Engineer: The target is a Rha family transcriptional regulator from Clostridium botulinum, possibly just one domain of it: MYKVSNSNRIAIGSIEVAGIVGKNHDKLLRDIRNYISQMKQANEESPNLESPINSNDYFIEGNYVNSQNKKQPCYKITKLGCEFIANKLTGVKGTAFTAVYTKKFNIRSKEIYK

The starting design is an antibody Fv: VH: QVQLVQSGAEVKKPGSSVKVSCKASGGSIRDYEYSWVRQAPGQGLEWMGSIHLEYGITNYAQKFQGRVTITADESTSTAYMELSSLRSEDTAVYYCARSFDRIPDHWGQGTLVTVSS VL: DIQMTQSPSSVSASVGDRVTITCRASQGVYRLVNWYQQKPGKAPKLLIYAASTLESGVPSRFSGSGSGTDFTLTISSLQPEDFATYYCQQFLLGYTFGQGTKVEIK

This is the structural model for those sequences.
């Protein structure tokens, strides 16, 4: 008997992503907020043939309660979000991040189907 | 304030099974990963497996694959670990831990499981 | 499996000493390493996550560094309450703890 979550999206947490790419978590959060702001600006300035950019397809805002019971911000980063971040990295960091997240999403896809 | 409260100590015979519970006081368990970590007397920490209800994912350490079952009940905010075919080497304190983003920062008090003839 | 090897296995030090504990991963794990303190009869306590980030409420005398395969936990000025066993843990693929380092105050 399988019990499969109705969760729509597999994601990697922003703390984990920050650790892979070598950024402080606060720095990554600020970068993601800037990316979301830029997506909003792109929707406003470039009404092209594509559908409007939905930032939730990339970065899902969230929070968690830390060991001192304080609410802290985070993001759940989808596969599209990881691809977006990878395109902002150069050299070895971009290559390493791409190798890691593609493997993680492949493993997680197998676990959900089985 | 989040607290993880585990079931009490157990004494088991070889070949039997044990099921340890871990209740999350004051909160839902759906959005977090719950791990089970054990520690035999005088030994180090050993991760056994985890569950994430929102994603519907369970993971088991290879050493325990086939003997461990990790489940959770959202309605009671309780995670469970069942270990079968017990041996004397399974005598340990069993901890549950709640992880944010794979970082376990809330721990239960531990449950001593003793396996002896 | 990614193995984590801690060194030393134990250390005796005086109050005020600088204590350094190292952990080596069998393959690169980026910054995906946590450090824990465990006192006898207690659950582990998170000190450092993601190699170098100090957990809230942890004294600033604790610090972590490293990336790739080599990681260090440092206690800059050892205090009597720092008597404990310390563990590193990788979380790139599954979870693996180091074998622990026991710190004794003399």
């Amino acid at each position: 008997m399988y019990k499969v979550s109705n969760s729509n999206r597999i994601a990697i947490g922003s703390i984990e992503v920050a650790g892979i790419v070598g950024k402080n978590h606060d720095k990554l959060l600020r970068d993601i907020r800037n990316y979301i702001s830029q997506m909003k600006q792109a929707n406003e300035e470039s009404p092209n043939l594509e559908s409007p950019i939905n930032s939730n397809d990339y970065f899902i805002e969230g929070n968690y309660v830390n060991s001192q019971n304080k609410k802290q911000p985070c993001y759940k980063i989808t596969k599209l979000g990881c691809e977006f971040i990878a395109n902002k990295l150069t050299g070895v960091k971009g290559t390493a991040f791409t190798a890691v997240y593609t493997k993680k999403f492949n493993i997680r896809s197998k676990e959900i189907y089985k | 304030q989040v607290q993880l409260v585990q079931s009490g100590a157990e004494v088991k015979k070889p070949g039997s099974s044990v099921k340890v519970s871990c209740k999350a006081s004051g909160g839902s368990i759906r959005d977090y990963e719950y791990s089970w970590v054990r520690q035999a007397p005088g030994q180090g920490l050993e991760w056994m497996g985890s569950i994430h209800l929102e994603y519907g994912i369970t993971n088991y350490a290879q050493k325990f694959q086939g003997r461990v079952t990790i489940t959770a009940d959202e309605s009671t905010s309780t995670a469970y670990m069942e270990l079968s075919s017990l041996r004397s080497e399974d005598t340990a304190v069993y901890y549950c831990a709640r992880s944010f983003d794979r970082i376990p920062d809330h721990w239960g008090q531990g449950t001593l499981v003793t396996v002896s003839s | 499996d990614i193995q984590m090897t801690q060194s030393p296995s134990s250390v005796s030090a005086s109050v005020g000493d600088r204590v350094t504990i190292t952990c080596r991963a069998s393959q690169g794990v980026y910054r995906l390493v946590n450090w824990y303190q465990q006192k006898p009869g207690k659950a582990p306590k998170l000190l450092i996550y993601a190699a170098s980030t100090l957990e809230s409420g942890v004294p600033s005398r604790f610090s972590g560094s490293g990336s790739g395969t080599d990681f260090t936990l440092t206690i800059s000025s050892l205090q009597p309450e720092d008597f404990a066993t310390y563990y590193c843990q990788q979380f790139l693929l599954g979870y693996t703890f180091g074998q622990g380092t026991k710190v004794e105050i003399k």

How does it sit?

Analyst: All structures and outcomes here are computed predictions, with nothing measured. Numbering is sequential along each chain; H: and L: mark the binder's heavy and light chains, and unprefixed residues are the target's.

CDR-H3 meets the start of a target helix, where H:D101 hydrogen-bonds to the backbone of S14, I15 and E16, and H:R102 forms a salt bridge with E16. CDR-L1 covers G19, I20 and G22 and reaches A96 and V100. Other residues from both chains line the stretch from Y64 to N69, while CDR-H2 touches I10 and K76.

Engineer: The first step combines H:T58V and H:D101F. In CDR-H2, H:T58 only grazes E111, while H:D101 makes those backbone bonds and rests against G13 and I15. What happens?

Analyst: Predicted affinity decreases sharply, and the model cannot place the binder reliably. A phenyl ring cannot make aspartate's hydrogen bonds, a plausible cause, though the two mutations are not separated.

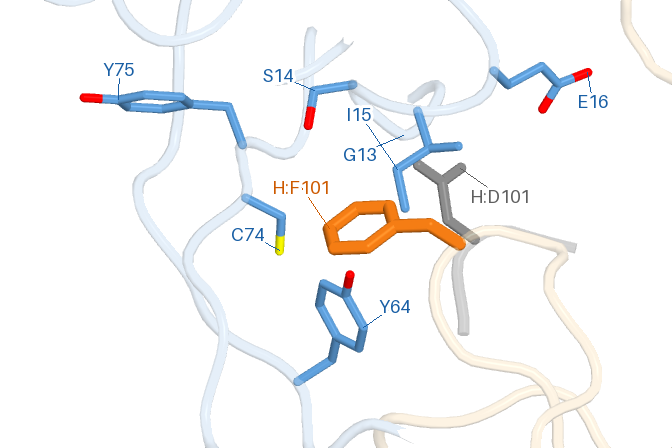
H:D101F overlaid on the baseline pose near G13 through E16, with the old side chain gray, the new one orange and target residues blue. In every panel, a dashed line is a polar contact in that particular model; the discussion ignores those that don't recur across predictions.

Engineer: What about H:Y55F in CDR-H2? The tyrosine lies against I10.

Analyst: The predicted effect is negative. The phenylalanine keeps I10 and adds M1, Y2, K3 and I112. Nearby binder residues also pick up the target's N-terminus, while H:E54 loses its salt bridge with K76. Removing the hydroxyl may favor a different local arrangement, but the added contacts bring no benefit.

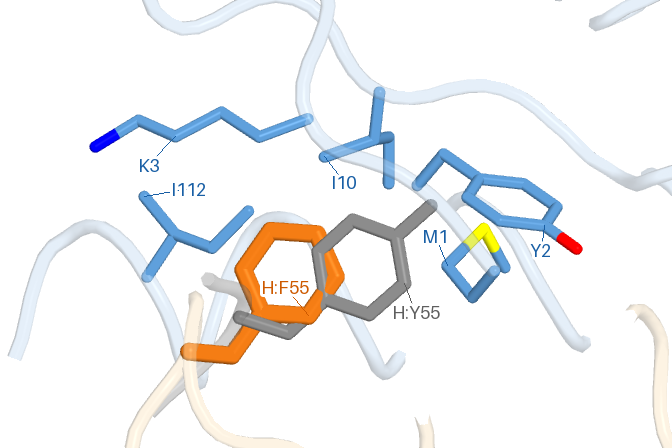
H:Y55F with M1, Y2, K3, I10 and I112, the old binder overlaid on the new pose.

Engineer: Next come H:R102H and L:L32K together. The arginine pairs with E16 and sits near K104; the CDR-L1 leucine touches E16, G19 and I20.

Analyst: This variant is much less likely to bind, by the model, and has no dependable pose. Histidine is shorter and mostly neutral, and lysine brings charge to a partly nonpolar patch. Either could be responsible.

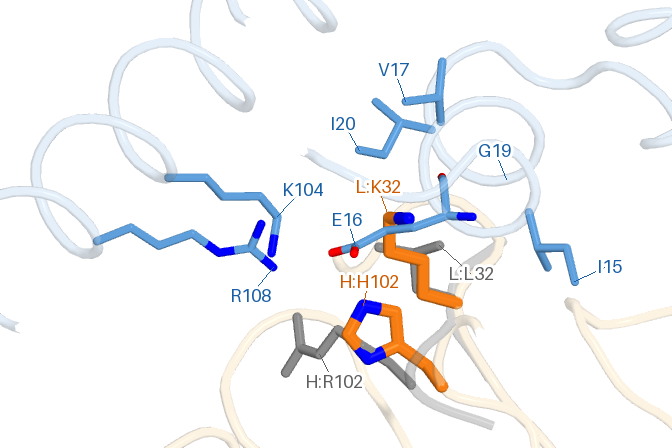
L:L32K and H:R102H overlaid on the baseline pose around E16, G19, I20 and K104.

Engineer: And L:F91T in CDR-L3, where the phenylalanine just brushes E16 and K104?

Analyst: The predicted effect is strongly negative, with no trustworthy placement. Such faint contacts do not explain that. The ring may instead support neighboring binder loops in a way that small threonine cannot.

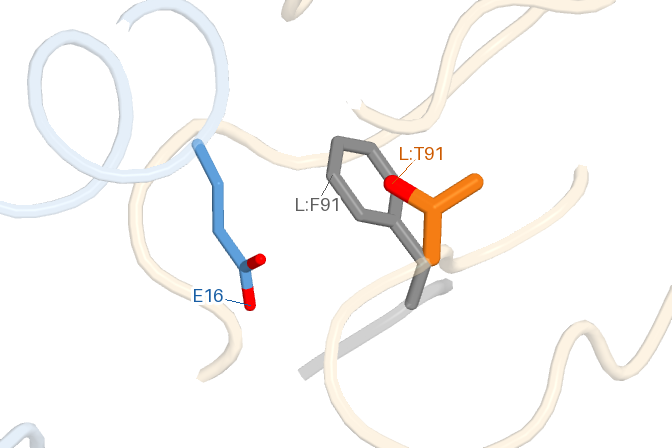
L:F91T overlaid on the baseline pose beside E16.

Engineer: How does H:R102F do alone? Again, the arginine bridges to E16 and lies near the like charge of K104.

Analyst: Predicted affinity drops steeply, and no clear binding mode emerges. Phenylalanine removes any repulsion from K104 but cannot pair with E16, which suggests the salt bridge matters more.

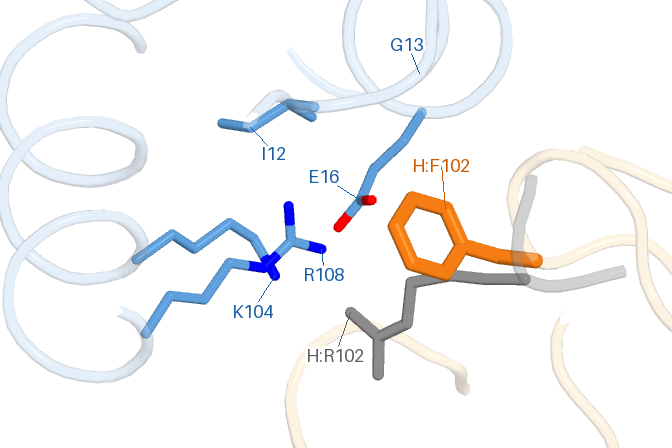
H:R102F overlaid on the baseline pose near E16, K104 and R108.

Engineer: Now take H:L53F with H:D101N. The CDR-H2 leucine has no consistent target contact; the aspartate bonds to the backbone from S14 to E16, close to E16's negative charge.

Analyst: By the model, the pair is less likely to bind. H:F53 also makes no lasting contact. H:N101 keeps the bonds to S14 and I15 but loses the one to E16, and the H:E54 bridge to K76 goes too. Exposed backbone NH groups at a helix start generally suit a carboxylate, so the neutral amide may be a poorer cap, although H:L53F could contribute.

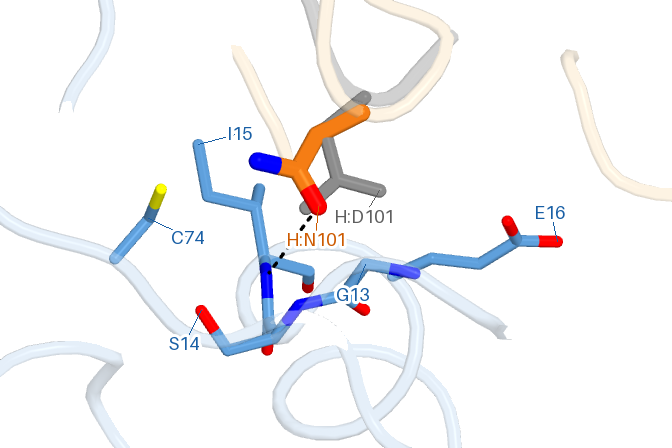
H:D101N beside G13, S14, I15 and E16.

Engineer: What of H:F100D plus L:L32Y? The CDR-H3 phenylalanine leans on Y64, and the leucine on E16, G19 and I20.

Analyst: A large decrease in predicted affinity follows, and the pose is unresolved. Aspartate gives up an aromatic contact, while tyrosine may crowd the helix. This step cannot apportion the loss.

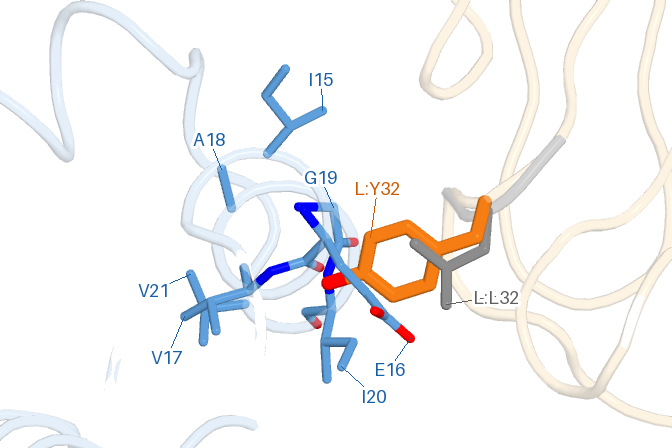
L:L32Y overlaid on the baseline pose along I15 through V21.

Engineer: In CDR-H1, H:Y32 hydrogen-bonds to the backbone of V65. What does H:Y32N do?

Analyst: It makes the design far less likely to bind, by the model, which finds no convincing pose. Asparagine can hydrogen-bond, but it probably lacks the reach and bulk to replace tyrosine beside this strand.

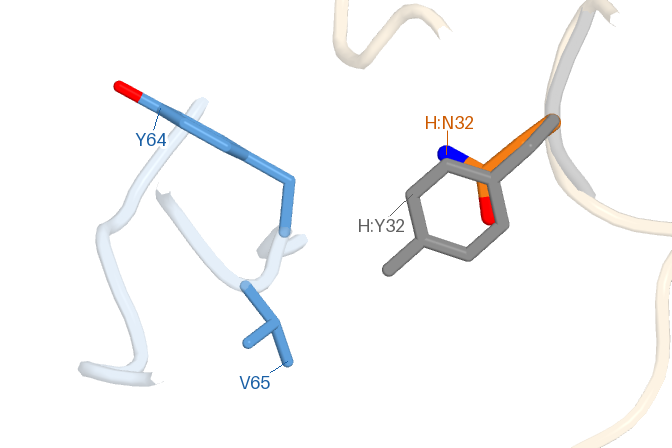
H:Y32N overlaid on the baseline pose near Y64 and V65.

Engineer: Then L:R31N, in CDR-L1? The arginine shares a main-chain hydrogen bond with G19, touches G19 and G22, and bonds to the G22 backbone.

Analyst: Here the predicted effect is heavily negative, and the docking is uncertain. The main-chain bond needs no particular side chain, so the likely loss is arginine's long reach across the end of the helix.

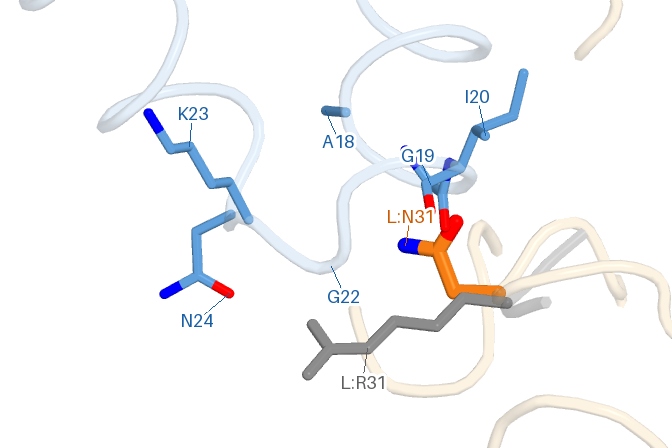
L:R31N overlaid on the baseline pose near G19, G22 and K23.

Engineer: What about H:D105S in CDR-H3, where the aspartate rests against S67?

Analyst: Predicted affinity increases, and this becomes the baseline. Serine still touches S67, and neighboring H:H106 gains a hydrogen bond to N69. The H:E54 bridge to K76 and the H:R98 bond to the V65 backbone disappear, so neither seems essential. A small, neutral residue may settle more easily against this uncharged loop.

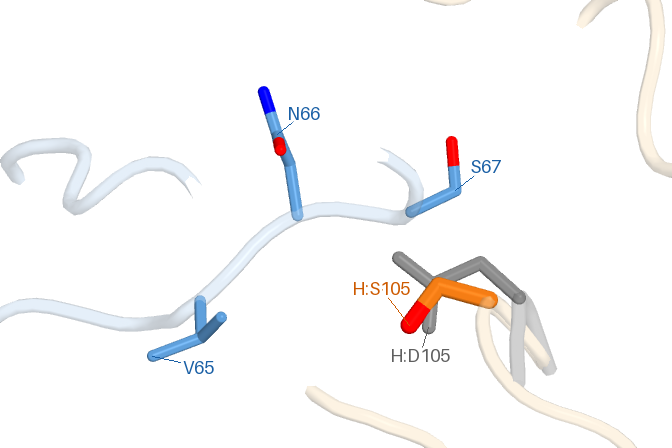
H:D105S beside V65, N66 and S67.

Engineer: On that baseline, consider H:G56D with L:R31S. The CDR-H2 glycine has no regular target contact; the arginine touches G19 and G22 and keeps its main-chain bond to G19.

Analyst: The predicted effect is negative. H:D56 finds no steady partner, and L:S31 holds on to G19 but loses G22. That again points to side-chain length at L:31, though replacing the glycine may also cost something.

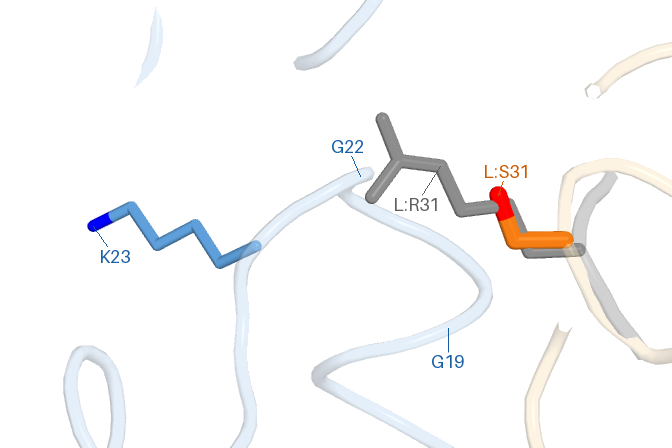
L:R31S with G19, G22 and K23.

Engineer: And H:G56E with L:F91Y? The glycine makes no stable contact, and the phenylalanine only skims E16.

Analyst: This combination is much less likely to bind, by the model, and gives no reliable complex. The added hydroxyl might disturb packing within the binder, or glutamate might strain CDR-H2. The original contacts offer little explanation.

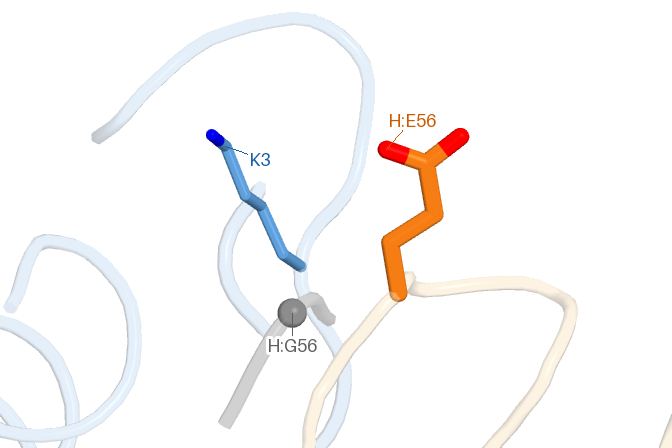
H:G56E with the target's K3.

Engineer: What does H:D101P do? In this baseline, the aspartate bonds to the backbone from G13 through E16 and touches G13 and I15.

Analyst: Predicted affinity decreases. Proline makes no sustained target contact, and a new salt bridge from H:D31 to K76 does not compensate. This single mutation supports the value of capping the helix, though proline may also reshape the loop.

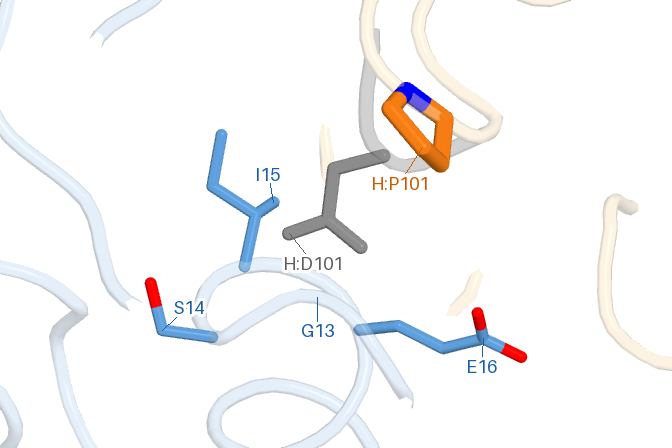
H:D101P beside G13 through E16.

Engineer: How about L:E55D in CDR-L2? The glutamate lies against S67 and hydrogen-bonds to both its side chain and its backbone.

Analyst: Predicted affinity is essentially unchanged, so the baseline stays. The shorter aspartate retains only the side-chain bond, which apparently suffices.

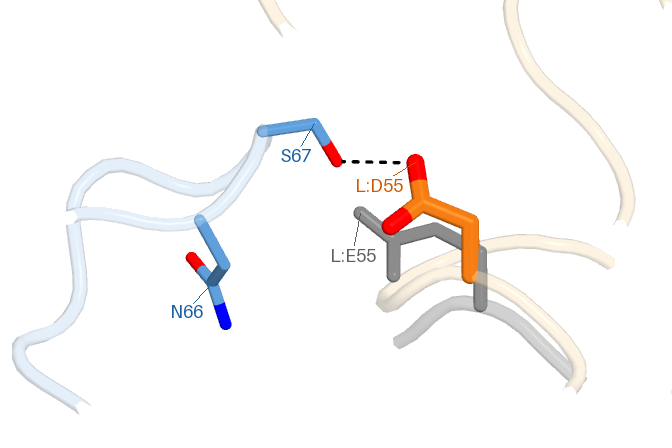
L:E55D near N66 and S67.

Engineer: Next are H:I57L in CDR-H2 and L:L93F in CDR-L3. Neither old residue consistently touches the target in this baseline.

Analyst: With both, the design is more likely to bind, by the model, and becomes the new baseline. H:L57 reaches I10, H:Y55 adds A11, and L:F93 lies against K103 and K104. Leucine's different branching may suit I10, and an aromatic ring can cover the lysines' nonpolar stems. Neither mutation can be credited alone.

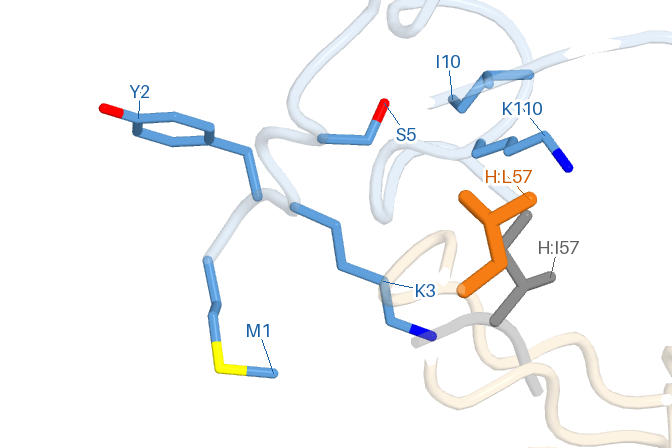
H:I57L with I10 and the target's M1, Y2, K3 and S5.

Engineer: What happens with L:F91R, where the phenylalanine again lightly touches E16 and K104?

Analyst: The predicted effect is strongly negative. Arginine only grazes E16 and forms no salt bridge. Elsewhere, H:Y55 loses A11, H:D101 loses its bond to G13, and H:R102 comes near the like charge of R108. As with the other replacements here, disturbed support for the binder's loops is a plausible reason.

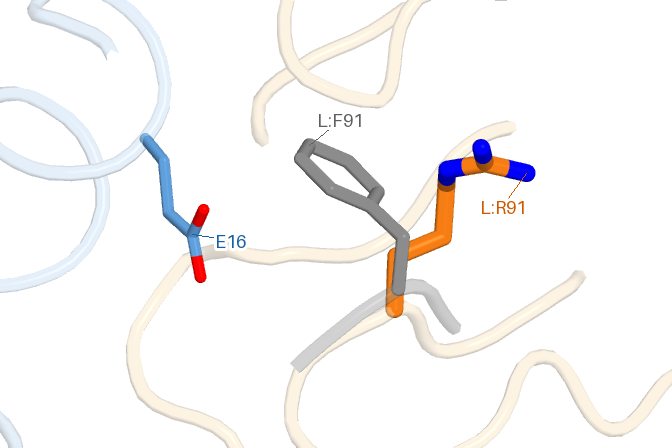
L:F91R beside E16.

Engineer: Which design comes out best overall?

Analyst: The one carrying H:D105S, H:I57L and L:L93F: VH: QVQLVQSGAEVKKPGSSVKVSCKASGGSIRDYEYSWVRQAPGQGLEWMGSIHLEYGLTNYAQKFQGRVTITADESTSTAYMELSSLRSEDTAVYYCARSFDRIPSHWGQGTLVTVSS VL: DIQMTQSPSSVSASVGDRVTITCRASQGVYRLVNWYQQKPGKAPKLLIYAASTLESGVPSRFSGSGSGTDFTLTISSLQPEDFATYYCQQFLFGYTFGQGTKVEIK

Its predicted affinity is far higher than the starting design's, although the modelled interface is only moderately confident.

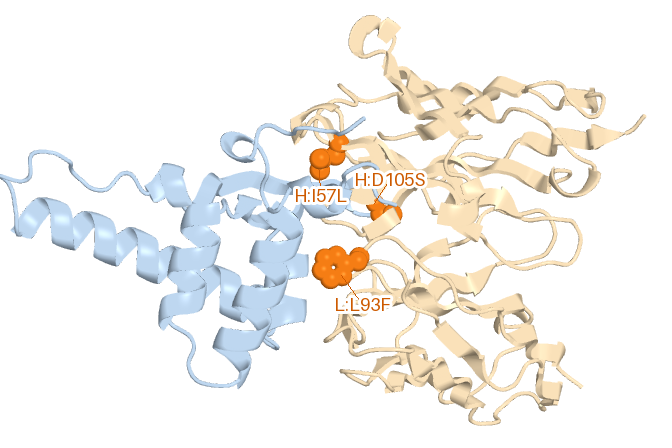
The whole final complex, with the target pale blue, the binder pale orange and side chains that differ from the start as orange spheres.

Engineer: So what does this target want from a binder?

Analyst: The predictions favor a firm hold on the helix beginning at S14: aspartate at H:101 for the exposed backbone, arginine at H:102 for E16, and long arginine at L:31 reaching G22. Leucine at L:32 and phenylalanine at H:100 supply nonpolar contacts with I20 and Y64, though both were changed only in pairs.

Along V65 to N69, they favor tyrosine at H:32, small neutral serine at H:105, and either acidic residue at L:55. At the edges, they favor tyrosine at H:55 and the combination of leucine at H:57 against I10 with phenylalanine at L:93 against K103 and K104.

They argue against removing the charges at H:101 and H:102, shortening H:Y32 or L:R31, and replacing L:F91, which appears important despite hardly touching the target.